A calmodulin-like surface sets a binder a mixed chemical problem: it must cover exposed methionine, leucine and phenylalanine side chains while accommodating the charged groups and loop backbone around them. The target here is a putative calmodulin-like protein from Metakinetoplastina, possibly one domain of it, and the binder is a helical miniprotein of 85 residues. All structures and binding outcomes below are computed, not measured.

Target sequence: MSRASIMKEAFELLQRDGKIPKASIPTALRAAGMNPSEEKLKEIMATAVDIDMAGYESLVTEHYDKTDTVEAVKEAFRVFDKDHNGTVSVAEFRHIMTTMGEKYTEEEFCDLIQGFDANGVIPYEKFVEKMLAPFTEHESA

Starting binder: SPADEAADLAEAKQITSDELRAALLLIIFVHLFYGFTDLARRVSRLYLRALLEGDMDVAQKREILRELRQVIRAFRREFREMRAA

This is the structural model for those sequences.
């Protein structure tokens, strides 16, 4: 499924009378895979109006930043970093990967975290940067 | 299965909407890490639903968890095929 297909579905769910209401624009941007900062959102919202599908596509194209994905994944880990120390326990990450639906096998989990864990914890900012490095290189071309 | 549905219900009662969205995003990037782009797209649809539903009730979370279970089963098959090659 492409970003365009995801955006079409988001538009159909958020639109009222053929336009996404101004108040729903932040949700629509996140649905497109963006993770704008509060500052960027304030800038976007300062001139925002209700937007049709074409306006939604233009807004995403204009403001999309390849680093948004890396920051979004770091923020997702931060939800589980209860001590706010930049790490998530191997046990907690295993729980995330195994309790929500079907269990990943031990082999699958160990393969995923190979070389990134130390003393039962994962320093997730470095883990995310290394895990996503190939994808950020391919987006910039 | 009744055991699967009981597990999804129990998790739906405990997980916050923010935690479910965070977990879905992490799972998307696990699938992208392995190059399983079709599976990553399936989880992305669930993530979109979770974004649009905002502060989800138990029924909404349970539906997402149920669909996520099917995706993770498909991941296991792809992972085994990748390792067998």
């Amino acid at each position: 499924m492409s970003r365009a297909s995801i955006m079409k579905e988001a538009f159909e769910l958020l639109q009222r009378d053929g336009k996404i209401p101004k108040a729903s624009i932040p949700t629509a941007l996140r649905a497109a895979g963006m993770n704008p900062s509060e500052e960027k959102l304030k800038e976007i919202m300062a001139t925002a109006v209700d937007i049709d599908m074409a306006g939604y596509e233009s807004l995403v194209t204009e403001h999309y930043d390849k680093t948004d994905t890396v920051e979004a994944v770091k923020e997702a880990f931060r939800v589980f970093d209860k001590d706010h120390n930049g790490t998530v326990s191997v046990a907690e990450f295993r729980h995330i990967m195994t309790t929500m639906g079907e269990k990943y096998t031990e082999e699958e989990f160990c393969d995923l975290i190979q070389g990134f864990d130390a003393n039962g914890v994962i320093p997730y900012e470095k883990f995310v940067e290394k895990m996503l490095a190939p994808f950020t290189e391919h987006e910039s071309a | 299965s009744p055991a699967d549905e009981a597990a999804d219900l129990a998790e739906a009662k405990q997980i916050t909407s923010d935690e479910l969205r965070a977990a879905l995003l992490l799972i998307i990037f696990v699938h992208l890490f392995y190059g399983f782009t079709d599976l990553a797209r399936r989880v992305s649809r669930l993530y979109l639903r979770a974004l649009l539903e905002g502060d989800m009730d138990v029924a909404q979370k349970r539906e997402i968890l149920r669909e996520l279970r099917q995706v993770i089963r498909a991941f296991r098959r792809e992972f085994r095929e990748m390792r067998a090659a």

The binder's helix 2 lies along a hydrophobic surface that includes target Phe77, Phe80 and Ile96. Helix 3 meets the target's N-terminal region, and helix 4 follows the target from Met100 to Asp111. Every edit is to the binder, and each variant is built on and compared with the incumbent, the best design so far.

Adding Glu53→Ala to the binder is predicted to make binding about the same. Neither side chain at this helix 3 position keeps a steady contact with the target, so removing the charge probably costs the interface little. The starting design remains the incumbent.

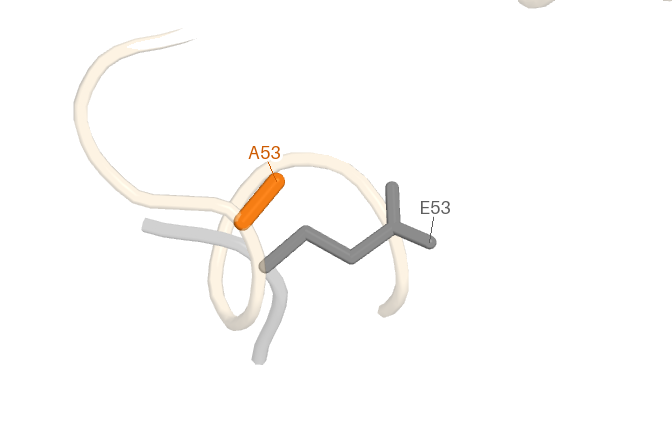
Glu53→Ala, with the old side chain gray and the new one orange; target residues, blue in close-ups, are here too distant to be drawn. Dashes in these pictures mark polar contacts in a single prediction; some don't hold up in repeat predictions, and the text doesn't count them.

The binder with Leu26→Gly is expected to bind far less avidly than the incumbent. Leu26, in helix 2, rests against target Ala76, Phe77, Phe80 and Ile96, whereas the glycine variant cannot be placed reliably. Glycine probably both empties a hydrophobic site and loosens the helix.

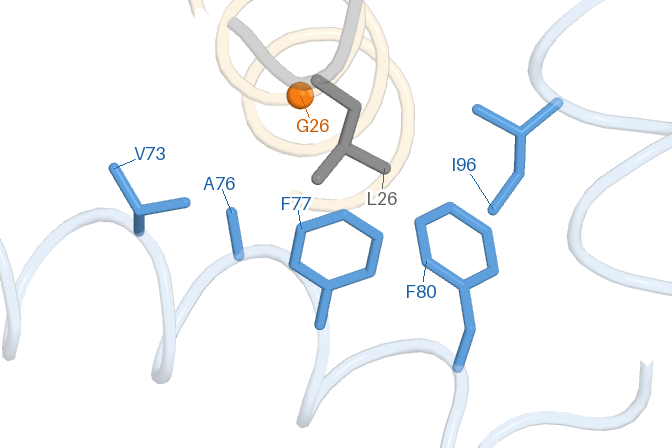
Leu26→Gly, with target Ala76, Phe77, Phe80 and Ile96.

The Glu19→Ile variant is modelled as a far worse binder than the incumbent. Glu19, in helix 2, lies against target Val79 and Phe80 and forms a salt bridge with target Lys82. The variant has no dependable bound structure, but a plausible reading is that isoleucine supplies hydrocarbon without glutamate's charge or reach.

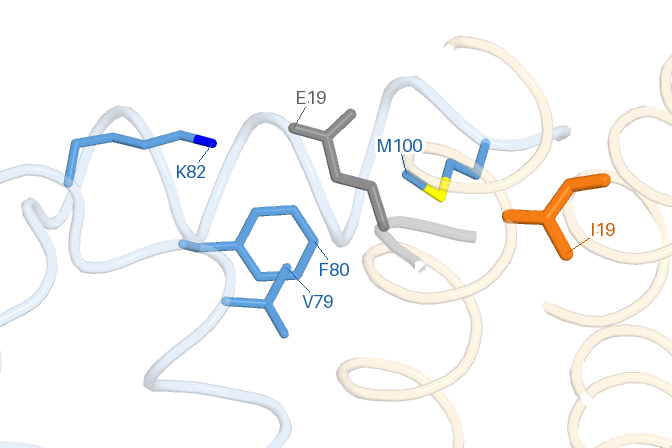
Glu19→Ile, laid onto the earlier design's pose, with target Val79, Phe80 and Lys82.

If Arg83→Lys is introduced, the prediction for binding is essentially no change. Lysine gives up arginine's packing against target Asp111 but keeps the salt bridge, suggesting that either cation serves at this end of helix 4. The incumbent stands.

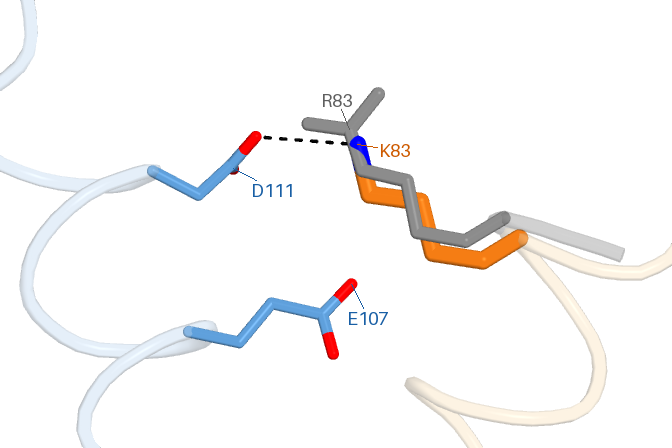
Arg83→Lys, with target Glu107 and Asp111.

Adding Leu26→Lys/Phe29→Leu/Arg41→His is predicted to make binding much weaker. In the incumbent, Leu26 occupies its hydrophobic site, Phe29 of helix 2 touches target Thr69, Val73, Met131 and Leu132, and Arg41 of helix 3 touches target Met1. No trustworthy complex emerges for the variant. Burying a lysine would be costly, although the three effects cannot be separated.

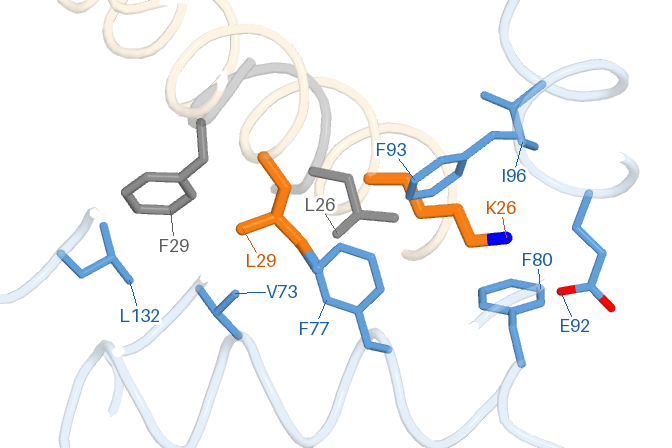
Leu26→Lys and Phe29→Leu, with target Val73, Phe77, Phe80, Ile96 and Leu132.

The binder with Ala23→Arg is expected to bind more avidly than the incumbent. Alanine at this helix 2 position touches only target Met100. Arginine extends along target Phe80 and Ile96 and hydrogen bonds to His95 and the backbone of Ile96 and Thr98. Its hydrocarbon stem and polar tip appear to suit this border between hydrophobic surface and loop. The edit is carried forward.

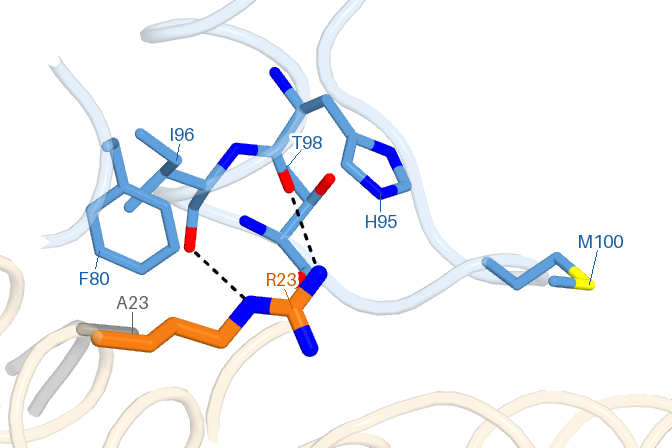
Ala23→Arg, with target Phe80, His95, Ile96, Thr98 and Met100.

The Arg23→Ala/Leu26→Ile variant is modelled as about as good a binder as the incumbent. The arginine's hydrogen bonds disappear, while Ile26 keeps leucine's contacts with target Ala76, Phe77 and Phe80 and exchanges Phe93 for Ile96. Since reverting position 23 alone would restore the lower-ranked starting design, isoleucine seems to compensate. The incumbent is unchanged.

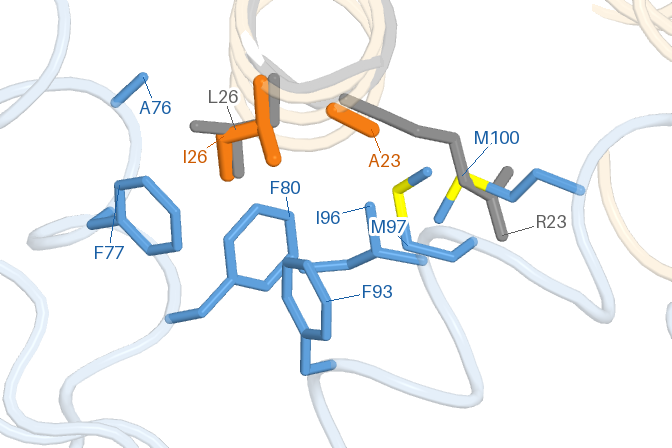
Arg23→Ala and Leu26→Ile, with target Phe77, Phe80, Phe93, Ile96 and Met100.

If Arg23→Thr/Leu32→Met is introduced, the computed verdict is impaired binding. Thr23 touches target Ile96 and Met100 but makes none of arginine's hydrogen bonds. Met32, in helix 2, settles against target Met1, which leucine only grazes. The lost bonds are a plausible cause, though neither edit is tested alone.

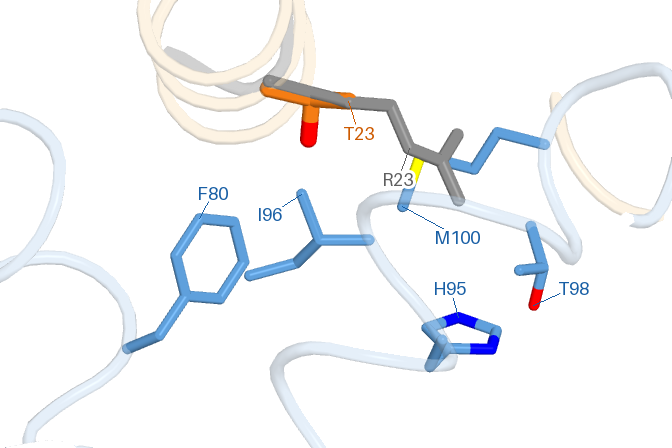
Arg23→Thr, with target His95, Ile96, Thr98 and Met100.

Adding Leu52→Lys is predicted to make binding weaker. Leu52, in helix 3, lies against target Leu14. Lysine instead hydrogen bonds to the backbone of target Leu13 and comes close to target Arg16. In this arrangement, lost packing and repulsion between like charges may outweigh the new bond.

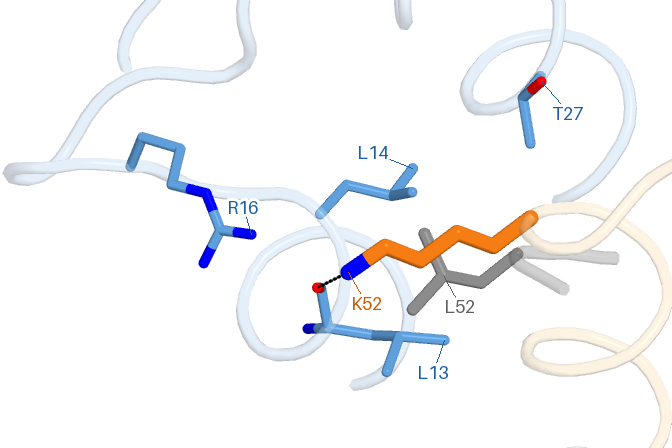
Leu52→Lys, with target Leu13, Leu14 and Arg16.

The binder with Arg23→Gly/Leu52→Arg is expected to bind far less avidly than the incumbent. The edits remove the side chain that bonds to target His95, Ile96 and Thr98 and put a charge where leucine meets target Leu14. Either could hurt, as could glycine's flexibility, but the variant's placement is too uncertain to say which.

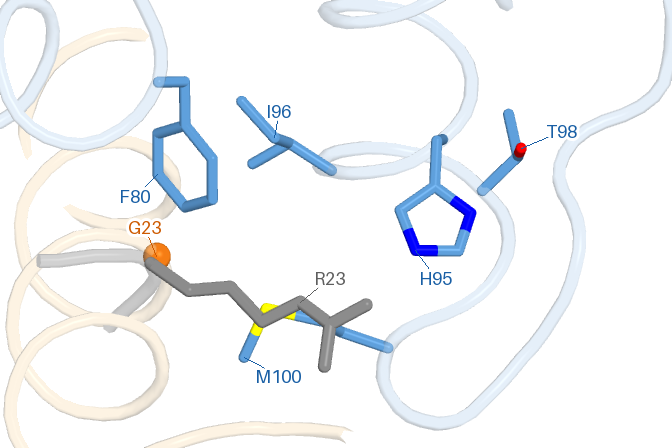
Arg23→Gly, with target Phe80, His95, Ile96 and Thr98.

The Tyr34→Gln/Tyr47→Trp variant is modelled as a better binder than the incumbent. Gln34, in helix 2, preserves tyrosine's packing and backbone hydrogen bond with target Leu112 but loses Ile113 and Phe116. In helix 3, the larger ring of Trp47 reaches target Ala31, whereas tyrosine has no steady partner. That added contact may help, but this variant alone cannot assign credit. Both edits are carried forward.

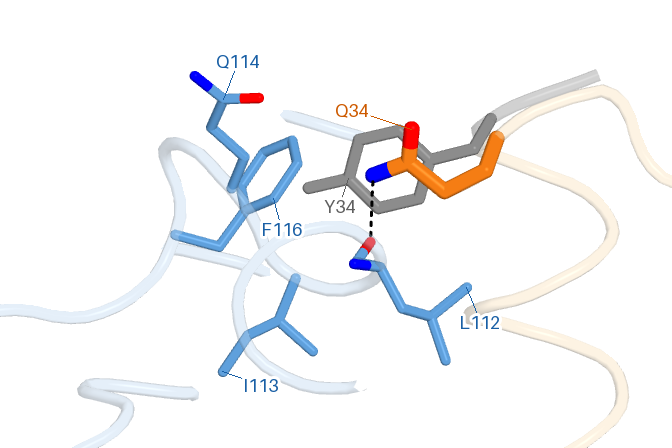
Tyr34→Gln, with target Leu112, Ile113, Gln114 and Phe116.

If Glu19→Asp/Arg23→Pro/Arg83→Met is introduced, the prediction is severely impaired binding. The edits shorten the side chain lying on target Val79 and Phe80, remove hydrogen bonds to the target backbone around Ile96, and neutralize the partner of target Glu107 and Asp111. Proline may also distort helix 2. Without a reliable complex, the blame cannot be divided.

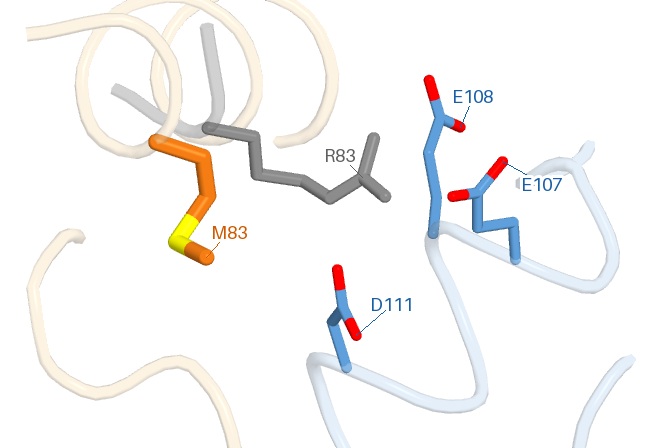
Arg83→Met, laid onto the earlier design's pose, with target Glu107, Glu108 and Asp111.

Adding Ile27→Glu/Phe36→Val is predicted to make binding much weaker. Ile27 of helix 2 touches target Met97, and Phe36, in the following binder loop, touches target Leu112. The variant finds no convincing bound position. A carboxylate beside methionine and a smaller side chain beside leucine could each undermine hydrophobic packing.

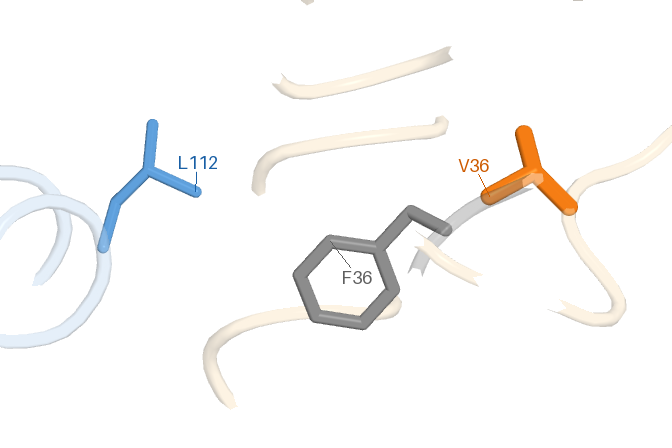
Phe36→Val, laid onto the earlier design's pose, with target Leu112.

The binder with Phe29→His is expected to bind more avidly than the incumbent. Phenylalanine contacts target Val73, Phe77, Phe127, Val128, Met131 and Leu132, of which the smaller, more polar histidine retains only Val73 and Met131. Binder Leu25 gains contact with target Val73, but the contacts do not readily explain the improvement. His29 joins the incumbent.

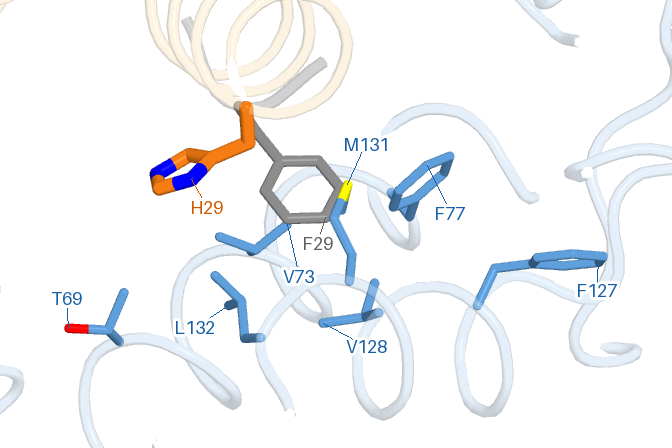
Phe29→His, with target Val73, Phe77, Phe127, Val128, Met131 and Leu132.

The Glu11→Arg/Phe36→Tyr/Arg69→Asn variant is modelled as a worse binder than the incumbent. In helix 1, Arg11 still touches target Met100 but loses the hydrogen bond to its backbone and the contact with Thr99. Tyr36 adds a hydrogen bond to target Asp111. In helix 4, Asn69 bonds to the target's Met100 backbone but leaves Thr99 and Gly101. Poorer packing along this target loop may outweigh the new bonds, with no single edit clearly responsible.

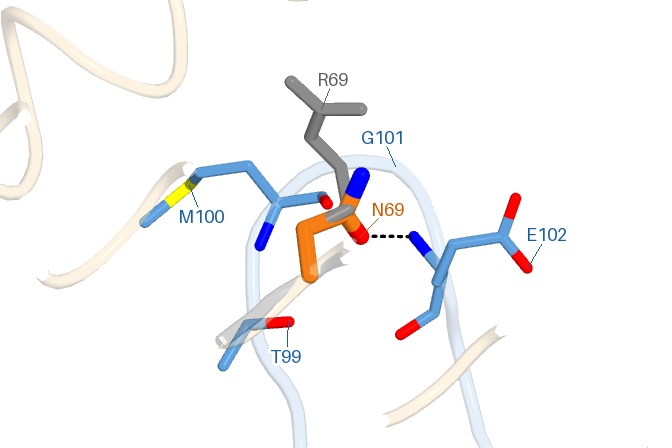
Arg69→Asn, with target Thr99, Met100, Gly101 and Glu102.

If Ile27→Tyr is introduced, the computed verdict is impaired binding. Both residues touch target Met97, but contacts shift elsewhere: binder His29 loses target Met131, for instance, and binder Phe33 trades target Phe116 for Gln114. The bulkier ring may disturb the seating of helix 2.

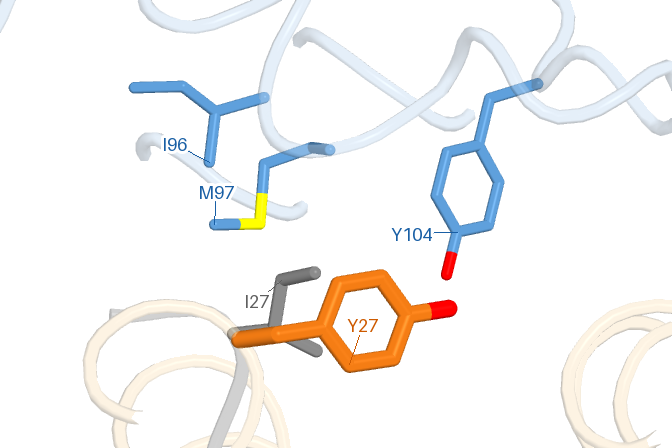
Ile27→Tyr, with target Ile96, Met97 and Tyr104.

Adding Arg23→Ala/Trp47→Arg is predicted to make binding weaker. Ala23 touches target Met100 in place of arginine's packing and backbone bond at target Ile96. Trp47 covers target Ile6 and Ala31, while its replacement only brushes target Arg30 and Ala31. Both losses could contribute.

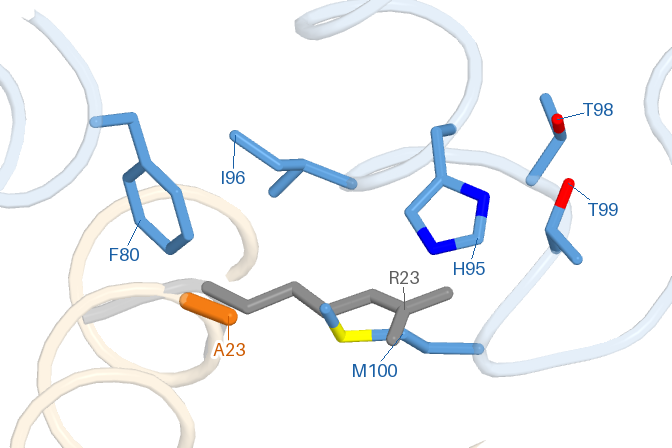
Arg23→Ala, with target His95, Ile96, Thr98 and Met100.

The binder with Gln34→Tyr is expected to bind about as avidly as the incumbent. Tyrosine keeps the interactions with target Leu112 and adds hydrogen bonds to target Gln114 and the Asp111 backbone, while binder Val30 and His31 lose contacts. The tie suggests that Trp47 supplies the earlier gain from Tyr34→Gln/Tyr47→Trp. The incumbent stands.

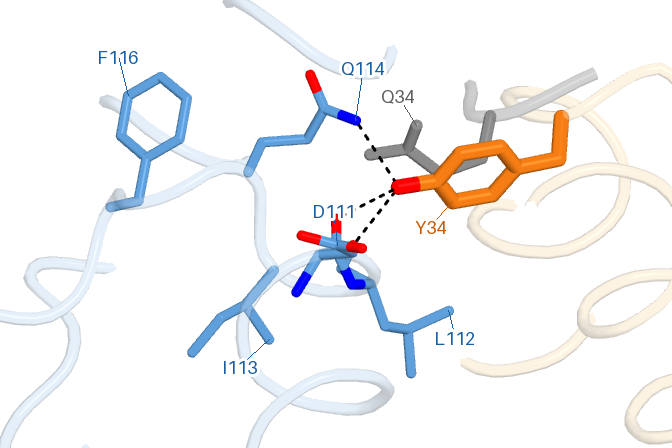
Gln34→Tyr, with target Asp111, Leu112 and Gln114.

The Leu26→Ile/Gln34→Tyr/Leu52→Lys variant is modelled as a better binder than the incumbent. Ile26 adds target Ile96 to leucine's contacts, and Tyr34 again makes its extra hydrogen bonds. Lys52 now lies along target Leu13 and Leu14, as leucine does, without the earlier approach to target Arg16. Isoleucine's apparent benefit in a previous variant makes it a candidate for the gain, but only the combination is tested here. All three edits are kept.

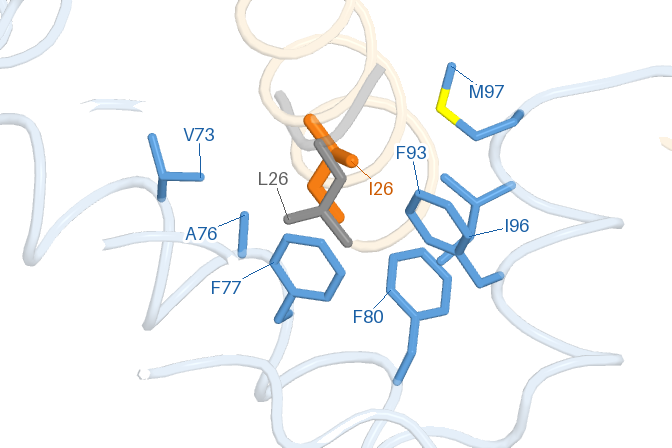
Leu26→Ile, with target Ala76, Phe77, Phe80 and Ile96.

This last variant is the overall best, and it is predicted to bind far better than the start, with a confidently modelled interface. Its net edits are Ala23→Arg/Leu26→Ile/Phe29→His/Tyr47→Trp/Leu52→Lys, position 34 having returned to tyrosine.

Final binder: SPADEAADLAEAKQITSDELRARLLIIIHVHLFYGFTDLARRVSRLWLRALKEGDMDVAQKREILRELRQVIRAFRREFREMRAA

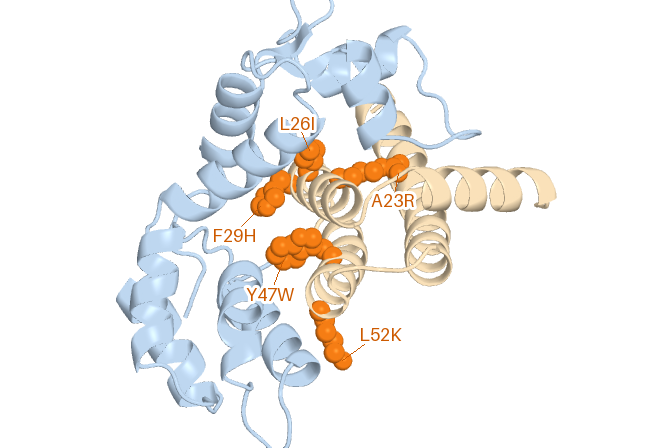
The final complex, with the target pale blue, the binder pale orange and side chains that differ from the start as orange spheres.

The predictions favor a binder whose helix 2 presents aliphatic side chains to the target's hydrophobic surface: isoleucine or leucine at 26, against target Phe77 and Phe80, and isoleucine at 27, against target Met97. Beside these they favor residues that combine packing with a polar tip, namely glutamate at 19 near target Lys82 and arginine at 23 for the target backbone around Ile96. Histidine is preferred to phenylalanine at binder position 29, and either tyrosine or glutamine serves at 34. On helix 3, tryptophan appears to suit position 47, whereas lysine at 52 depends on its setting. On helix 4, arginine or lysine at 83 pairs with target Asp111.

The predictions disfavor glycine at binder position 26, isoleucine at 19 and tyrosine at 27. Less directly, because the evidence comes from combined edits, they argue against charges at 26 or 27 and against glycine or proline at 23.